# Recognition of the ribonuclease P protein by a minibinder

The target is the protein component of ribonuclease P from Gammaproteobacteria, part of the enzyme that trims the 5′ ends of precursor tRNAs. The site spans helices, loops and a β-sheet, with hydrophobic side chains set among many arginines and lysines.

Target sequence: MCQGFSRDKRLLDAEQFKAVFDAPDSRANGRDVLLLARKNGLQAPRLGLVIGKKSVKLAVQRNRLKRLIRTAFRLNQSALAGLDIVVLARKGLAEQGNDEFTRQLESLWQRLLRKFK

The 71-residue minibinder starts as: QEEEEEEGESLESFYRRVKRMISFYLELLERGGEERIERLLREREDNVFIFERFDSEGREREILAPEPEEQ

Modelled complex:
Amino acid sequence: MCQGFSRDKRLLDAEQFKAVFDAPDSRANGRDVLLLARKNGLQAPRLGLVIGKKSVKLAVQRNRLKRLIRTAFRLNQSALAGLDIVVLARKGLAEQGNDEFTRQLESLWQRLLRKFK
Amino acid sequence: QEEEEEEGESLESFYRRVKRMISFYLELLERGGEERIERLLREREDNVFIFERFDSEGREREILAPEPEEQ
Repeated sequence: MCQGFSRDKRLLDAEQFKAVFDAPDSRANGRDVLLLARKNGLQAPRLGLVIGKKSVKLAVQRNRLKRLIRTAFRLNQSALAGLDIVVLARKGLAEQGNDEFTRQLESLWQRLLRKFK
Repeated sequence: QEEEEEEGESLESFYRRVKRMISFYLELLERGGEERIERLLREREDNVFIFERFDSEGREREILAPEPEEQ
């Protein structure tokens, strides 16, 4: 029973994640990165990441990108409130340096939010 | 090999592939495949981050899912 409870929570999280892909309310397509957003009915934003080996081969690069996205998300929490957001890394993304990628994310947040005005 | 990993992947193809990965993970969870998930994650260093949730209280949850074997 304890394992069933833990599994049920993971299944709920994964279904919420899938909903963003099935029916996004907003999309922002950047260079080698895609953002999806869906209203979540909460007061807080939630972040999902898809950074796979096919898109970003090296683990050190996947970890770098994860940290940069988490930081940008944390800094923009107020603006993103009420949204479930998924950031998907495409092939080539690891070639962007930290400043370049951070600037792209800032632009993409604004584009993503435009659809909710 | 007939896989498309060497050619440029369209946005739509990428999107479908990600949806298949999520569906695969959900199927494993629903069928009680947690031990298989844990084995696959343990044996592979190239895990896919599928969902990581931050709430306003700073709690972080990370869901790691293996890629389907069909690449």

No binding was measured; all structures and outcomes described here are computed predictions.

Initially, the binder's first helix lies across target Ala14, Phe21, Leu34 and Leu88, while its first strand pairs with the target backbone at Leu47, Leu49 and Val50. Each round makes substitutions in the parent, the best design up to that point. Residues belong to the binder unless identified as the target's.

## The first helix, the first strand and their margins

Round 1 makes Leu11Ala, shortening a first-helix side chain that rests on target Arg90. The variant is predicted to be about as effective a binder as the parent, which is retained. Ala11 only grazes target Asn29 and Arg90, suggesting that the leucine contributes little in this pose.

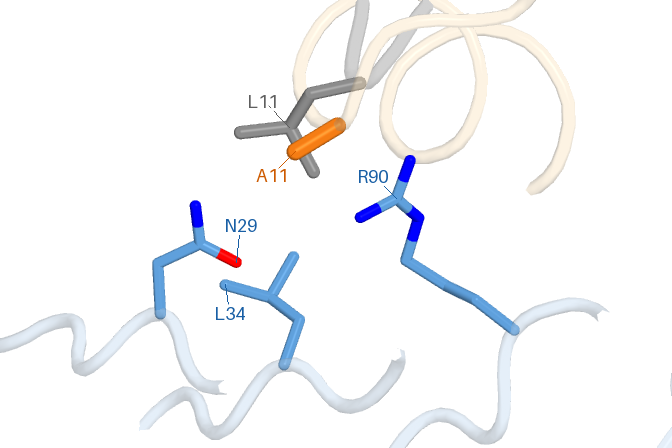
Leu11Ala, with the old side chain in gray, the new one in orange, and target Asn29, Leu34 and Arg90 in blue. Dashes in these pictures mark polar contacts in a single prediction; a bond that most other predictions lack is treated as absent in the text.

Round 2 tests Arg53Tyr/Gln71Arg. On the first strand, Arg53 forms a salt bridge with target Asp13 and a hydrogen bond with target Gln16, but lies near target Arg46; Gln71 has no steady contact. The pair is predicted to leave binding essentially unchanged and is not kept. Tyr53 packs against target Phe17, which, with relief of charge repulsion, may offset the lost polar bonds.

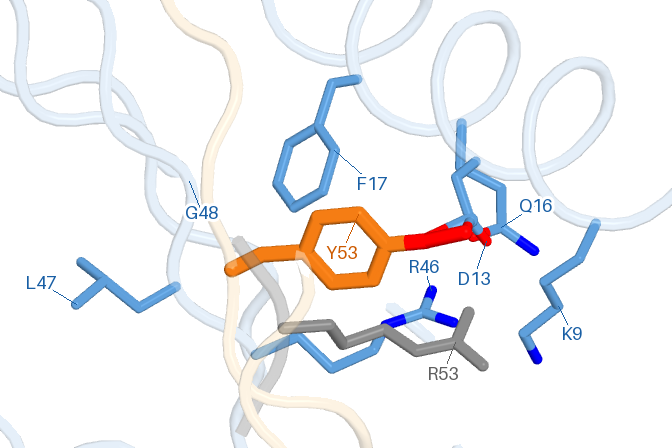
Arg53Tyr among target Asp13, Gln16, Phe17 and Arg46.

Round 3 introduces Tyr15Phe/Glu52Asp. Tyr15 touches target Phe21, Leu34 and Leu36 and hydrogen-bonds to that phenylalanine's backbone; Glu52 pairs with target Leu47 and forms a salt bridge with target Arg70. The modelled hold is neither tighter nor looser, and the parent stands. Phe15 still meets both leucines, while Asp52 loses its predecessor's contacts and approaches target Asp13. The lost polar bonds seem dispensable in this arrangement.

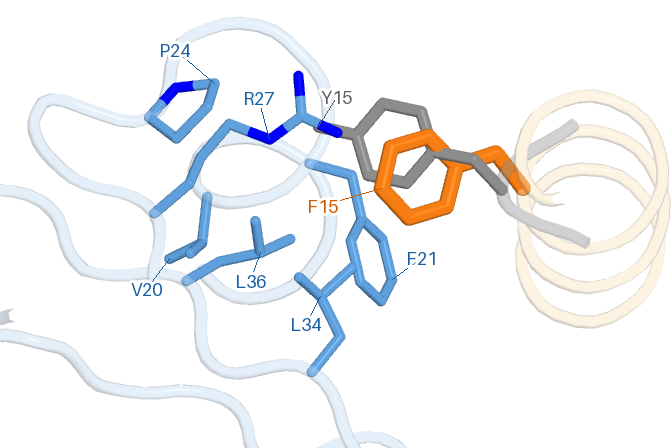
Tyr15Phe beside target Phe21, Arg27, Leu34 and Leu36.

Round 4, Gly32Arg/Asp46Asn, alters loop residues: Gly32 has no regular partner, and Asp46 forms a salt bridge with target Lys53. For predicted binding the pair is inconsequential, and it is set aside. Arg32 finds no partner and Asn46 merely brushes the lysine, so the bridge is probably worth little.

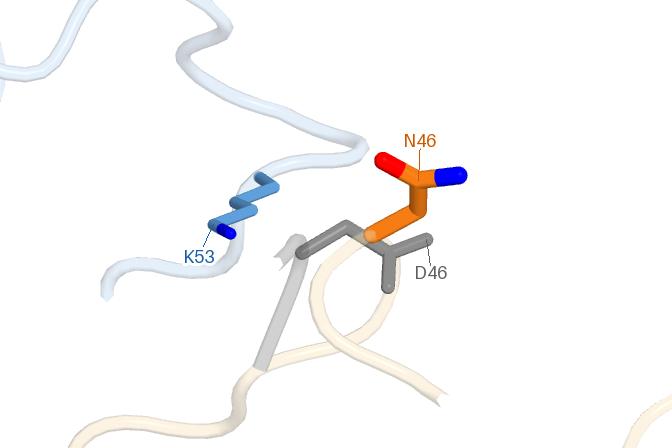
Asp46Asn near target Lys53, with the old binder laid onto the new pose.

In round 5, Glu6Gly removes a loop side chain that makes no lasting contact. The variant is computed to bind about as well as the parent and is not adopted. The glycine likewise stays clear of the target.

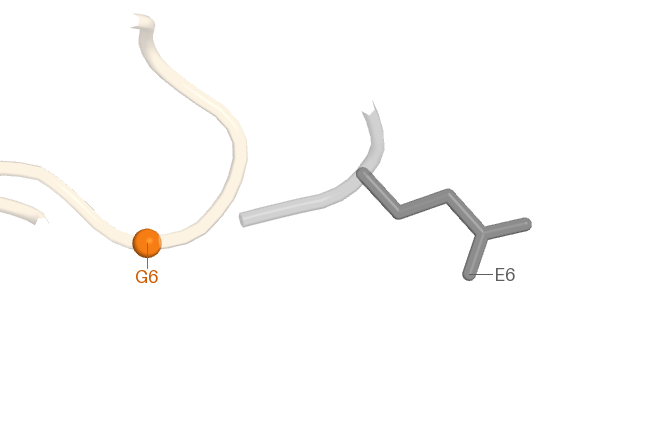
Glu6Gly, with the old binder laid onto the new pose and no target residue near enough to draw.

Round 6 makes Glu30Arg, reversing a first-helix charge that lies near target Glu15. Binding is predicted to stay much the same, so the parent remains. Arg30 gains a salt bridge to that glutamate and touches target Leu11. Ion pairs at a protein surface compete with water, which may explain the lack of benefit.

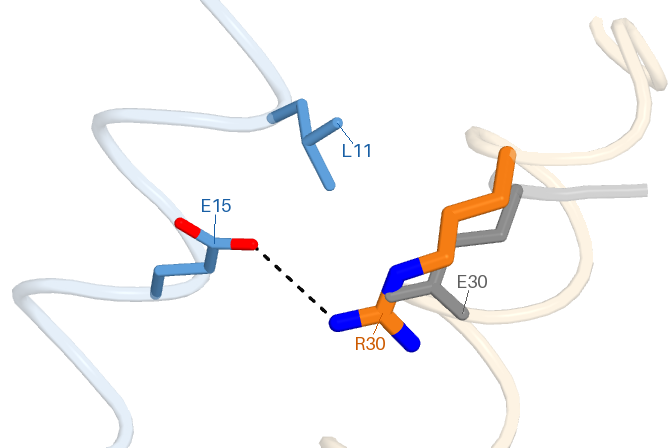
Glu30Arg beside target Leu11 and Glu15.

## The paired strands and neighboring helix

Round 7, Phe51Tyr, adds a hydroxyl to a ring lying against target Asp13 and Phe17. The expected hold is no tighter and no looser, and Phe51 stays. The tyrosine keeps the same neighbors, so this pose apparently accommodates the hydroxyl.

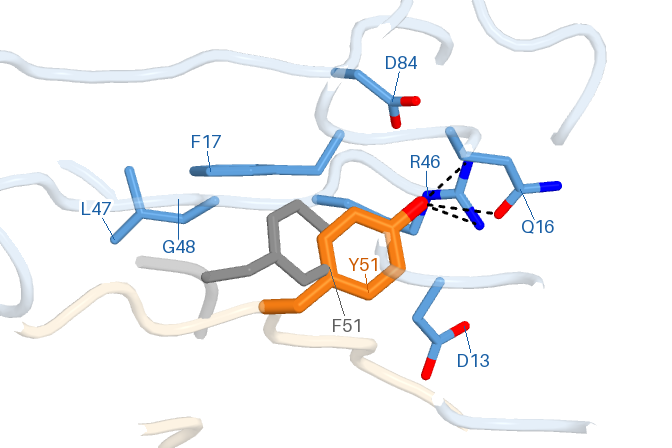
Phe51Tyr among target Asp13, Gln16, Phe17 and Arg46.

Round 8 combines Val48Thr/Glu52Thr. Val48, just before the first strand, skims target Val50, Ile51 and Gly52; Glu52 engages target Leu47 and Arg70. For predicted binding the pair is highly beneficial, and the variant becomes the parent.

Thr48 packs against target Lys53 and bonds to it backbone to backbone. Thr52 pairs with target Leu49, formerly the partner of Ile50. The strand thus appears to slide by two residues, a shift that keeps side chains on the same face of a sheet but gives them new neighbors. Threonine favors extended backbones and may stabilize this register, although neither substitution is tested alone.

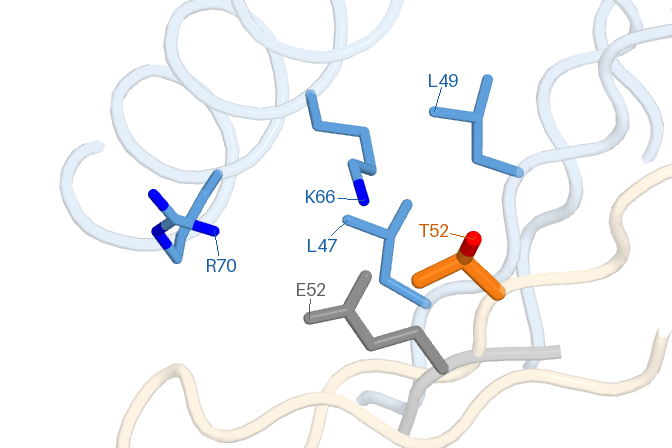
Glu52Thr with target Leu47, Leu49, Lys66 and Arg70.

Round 9 tries Phe49Leu/Glu60Asp. Phe49 now covers target Val50 and Gly52, and Glu60, on the second strand, forms salt bridges with target Lys66 and Arg70. The variant is predicted to be a far weaker binder and is dropped. Of those partners, Leu49 keeps only the valine and Asp60 only the arginine, while Thr48 loses its backbone bond. The acid's shorter reach, disturbed strand pairing or both could be responsible.

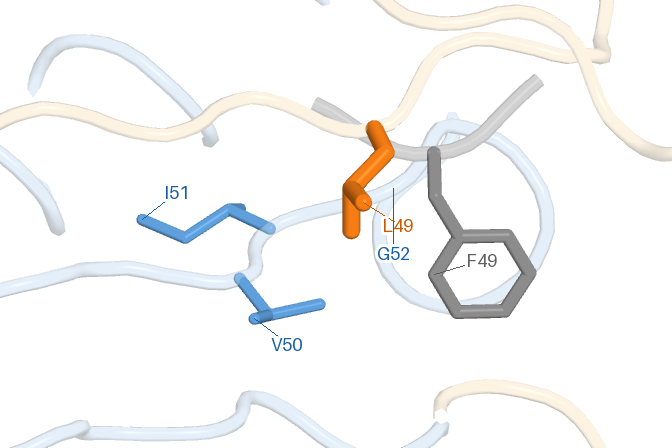
Phe49Leu against target Val50, Ile51 and Gly52.

Round 10 makes Ile22Met, where the first helix meets target Ala14, Lys18 and Phe21. The computation leaves binding about unchanged, and Ile22 is retained. Methionine also reaches target Phe17, a gain perhaps balanced by the cost of ordering a flexible side chain.

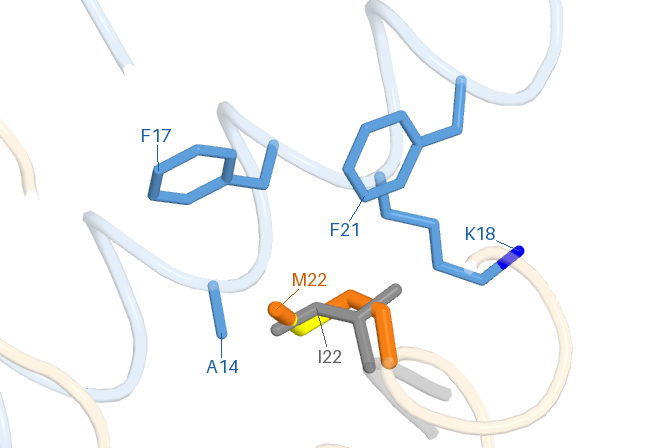
Ile22Met among target Ala14, Phe17, Lys18 and Phe21.

Round 11 introduces Phe49Tyr/Arg53Tyr. Phe49 lies on target Val50 and Gly52; Arg53 bonds with target Asp13 and Gln16 and touches target Phe17. The modelled hold is much looser, and the parent stands. Tyr49 loses the valine contact, and Tyr53 offers the aspartate a hydrogen bond in place of a salt bridge. Either may matter, since the tolerance of Tyr53 in round 2 predates the strand shift.

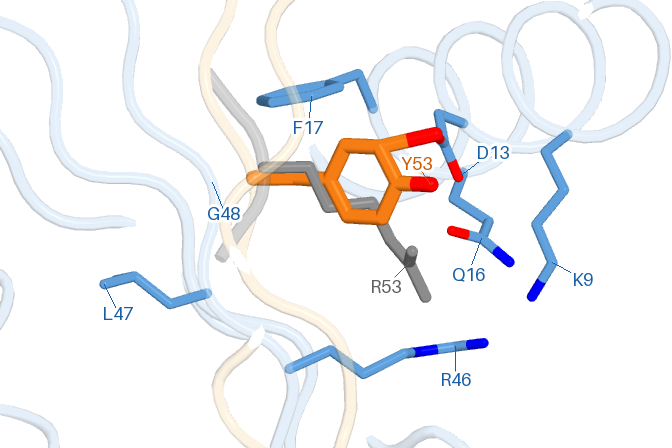
Arg53Tyr beside target Asp13, Gln16, Phe17 and Arg46.

## The amino-terminal loop and the start of the helix

Round 12 tests Glu7Pro/Glu12Lys. Glu7 rests on target Lys91, and Glu12 just reaches target Arg27. For predicted binding the pair is harmful, and it is discarded. Neither new residue holds a contact. Removing acids and adding a lysine plausibly reduces attraction to this basic surface, though proline may also constrain the loop.

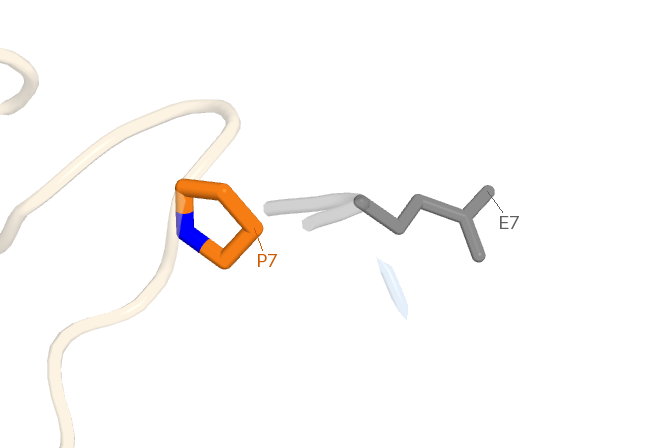
Glu7Pro, with the old binder superposed on the new pose and no target residue within drawing range.

Round 13 makes Leu11Phe/Phe14Pro. Leu11 contacts target Asn29, Leu34 and Arg90, and Phe14 contacts target Leu88 and Arg90. The variant is expected to be a much weaker binder and is not kept. Phe11 loses target Arg90, Pro14 loses target Leu88, and the backbone hydrogen bond between Glu9 and that arginine disappears. Proline, which lacks the amide hydrogen used in a helix, is the likelier cause, but its effect is not isolated.

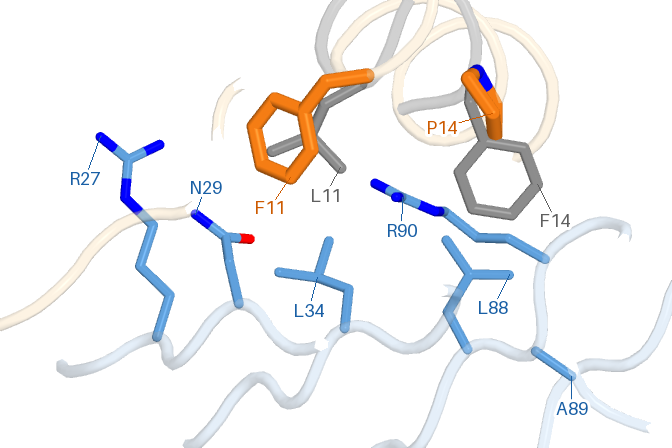
Leu11Phe/Phe14Pro near target Asn29, Leu34, Leu88 and Arg90.

## Around target Phe17 and Phe21

Round 14 combines Phe51Tyr/Glu60Arg. Phe51 now sits among target Phe17, Phe21 and Val50, while Glu60 pairs with target Lys66 and Arg70. The substitutions are predicted to weaken binding greatly and are rejected. Tyr51 touches only target Phe17 and Gly48, and Arg60 faces the like charge of target Arg70. Repulsion is a reasonable explanation, but the hydroxyl tolerated in round 7 may also suit these more hydrophobic surroundings poorly.

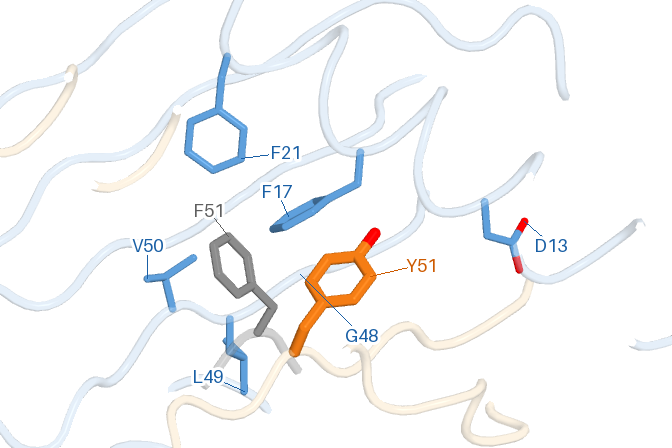
Phe51Tyr among target Phe17, Phe21, Gly48 and Val50.

Round 15 tries Arg53Ala/Leu64Asn. Arg53 engages target Asp13, Gln16 and Phe17; Leu64, on the second strand, has no steady target contact. The computed hold is looser, so the parent remains. Ala53 scarcely reaches the target, and Asn64 gains no partner. Losing the arginine's bonds probably matters, although asparagine could also unsettle the binder's own sheet.

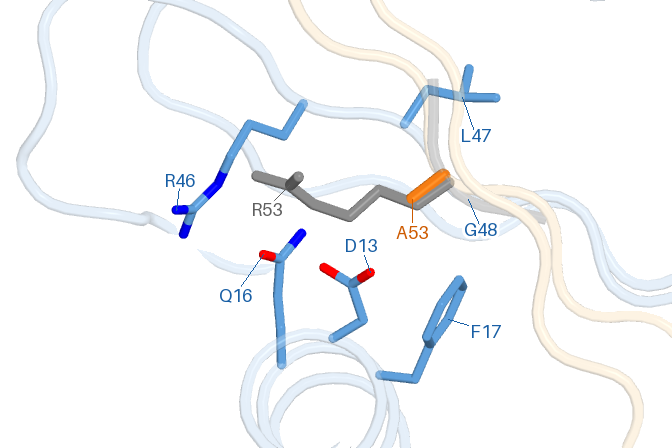
Arg53Ala near target Asp13, Gln16 and Phe17.

In round 16, Val18Ala trims a first-helix residue that lies against target Phe21. For predicted binding the substitution is beneficial, and it is carried forward. Ala18 still touches the ring, Phe14 gains target Ala89, and Leu11 trades target Leu34 for target Asp32 and Val33. Alanine's small size may let the helix settle more comfortably, and its greater helix propensity may help.

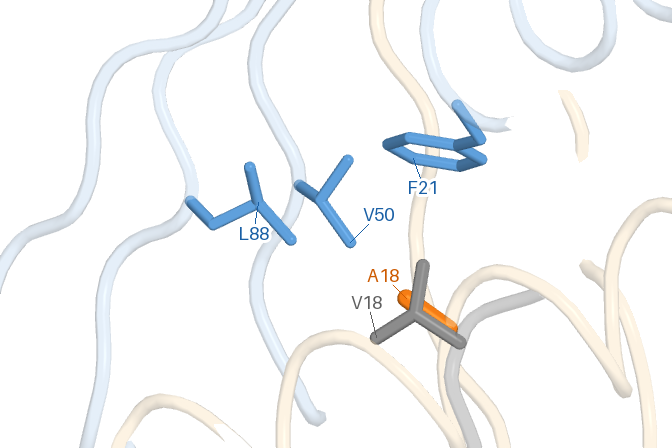
Val18Ala facing target Phe21, Val50 and Leu88.

## The face and edge of the target sheet

Round 17 introduces Tyr15Glu/Phe49Ile. Tyr15 nestles among target Phe21, Arg27, Leu34 and Leu36, and Phe49 covers target Val50 and Gly52. The variant is modelled as a far weaker binder and is dropped. Glu15 forms a salt bridge with target Arg27 but loses target Phe21 and Leu36; Ile49 makes a backbone bond to target Ile51. An ion pair seems a poor exchange for aromatic packing in this largely hydrophobic patch.

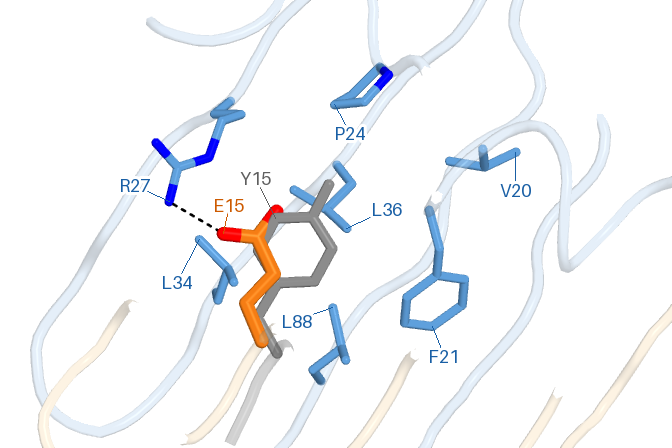
Tyr15Glu among target Phe21, Arg27, Leu34 and Leu36.

Round 18 tests Met21Arg/Phe49Ile. Met21, on the first helix, has no regular target partner, and Phe49 again starts on target Val50 and Gly52. The pair is predicted to strengthen binding and passes into the parent.

Arg21 makes no steady contact and Ile49 only brushes the target strand, so their own contacts do not explain the gain. Elsewhere, Phe14 reaches target Val50 and Ile51, and Asp46 forms a backbone bond with target Lys54, suggesting an indirect improvement in fit. Neither substitution can take sole credit, but the tolerance of Ile49 points to Glu15 as the main liability in round 17.

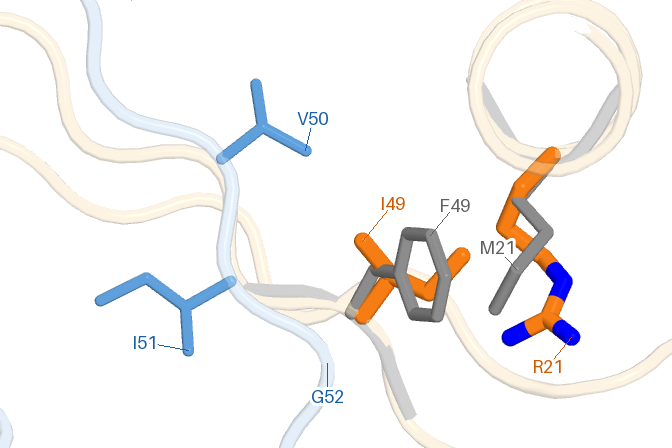
Met21Arg/Phe49Ile with target Val50, Ile51 and Gly52.

Round 19 makes Glu6Asp/Ile50Thr. Glu6 now hydrogen-bonds to target Ser55; Ile50 pairs with target Ile51 and leans on target Lys53 and Arg62. The predicted hold is looser, and the parent is retained. Asp6 loses the hydrogen bond, while Thr50 keeps the backbone pairing without the packing. Isoleucine may better cover the hydrocarbon stems of those basic residues, though the loop change could contribute.

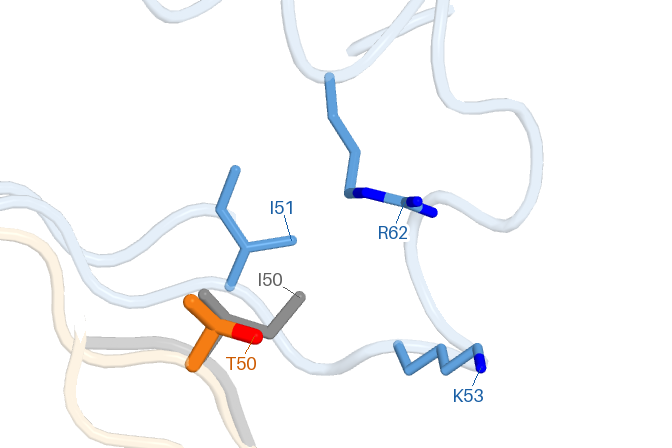
Ile50Thr beside target Ile51, Lys53 and Arg62.

## The interface as a whole

The best design is the round 18 variant, Val18Ala/Met21Arg/Val48Thr/Phe49Ile/Glu52Thr. It is predicted to bind far better than the starting design, and its interface is modelled with confidence.

Its sequence is: QEEEEEEGESLESFYRRAKRRISFYLELLERGGEERIERLLREREDNTIIFTRFDSEGREREILAPEPEEQ

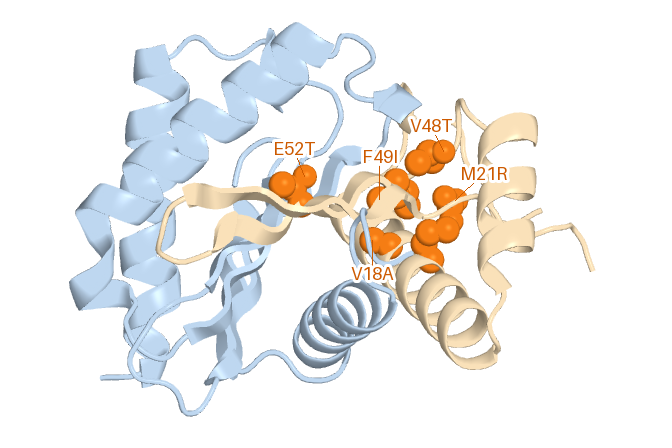
The final complex, with the target in pale blue, the binder in pale orange and side chains that differ from the start as orange spheres.

The predictions favor a binder that extends the target's sheet, with binder positions 48, 50, 52 and 54 pairing with target Lys53, Ile51, Leu49 and Leu47, respectively. Threonines at 48 and 52, introduced together, bring the shift in register and the largest predicted gain. The favored strand carries hydrophobic Ile50, aromatic Phe51 against target Phe17 and Phe21, and basic Arg53 toward target Asp13. Nearby, Glu60 supplies an acid long enough to reach target Lys66 and Arg70. Position 49 need not be aromatic, since isoleucine serves alongside Arg21.

On the first helix, the predictions favor aromatic residues at 14 and 15, a small alanine at 18, and hydrophobic isoleucine or methionine at 22. Paired substitutions argue, with less certainty about each member, against proline at 14, an acid at 15, leucine or tyrosine at 49, threonine at 50, alanine at 53, a shorter or reversed charge at 60, and loss of the acids at 7 and 12. Salt bridges added or removed at the margins make little predicted difference in the starting pose, but any such tolerance needs rechecking once the strand changes register.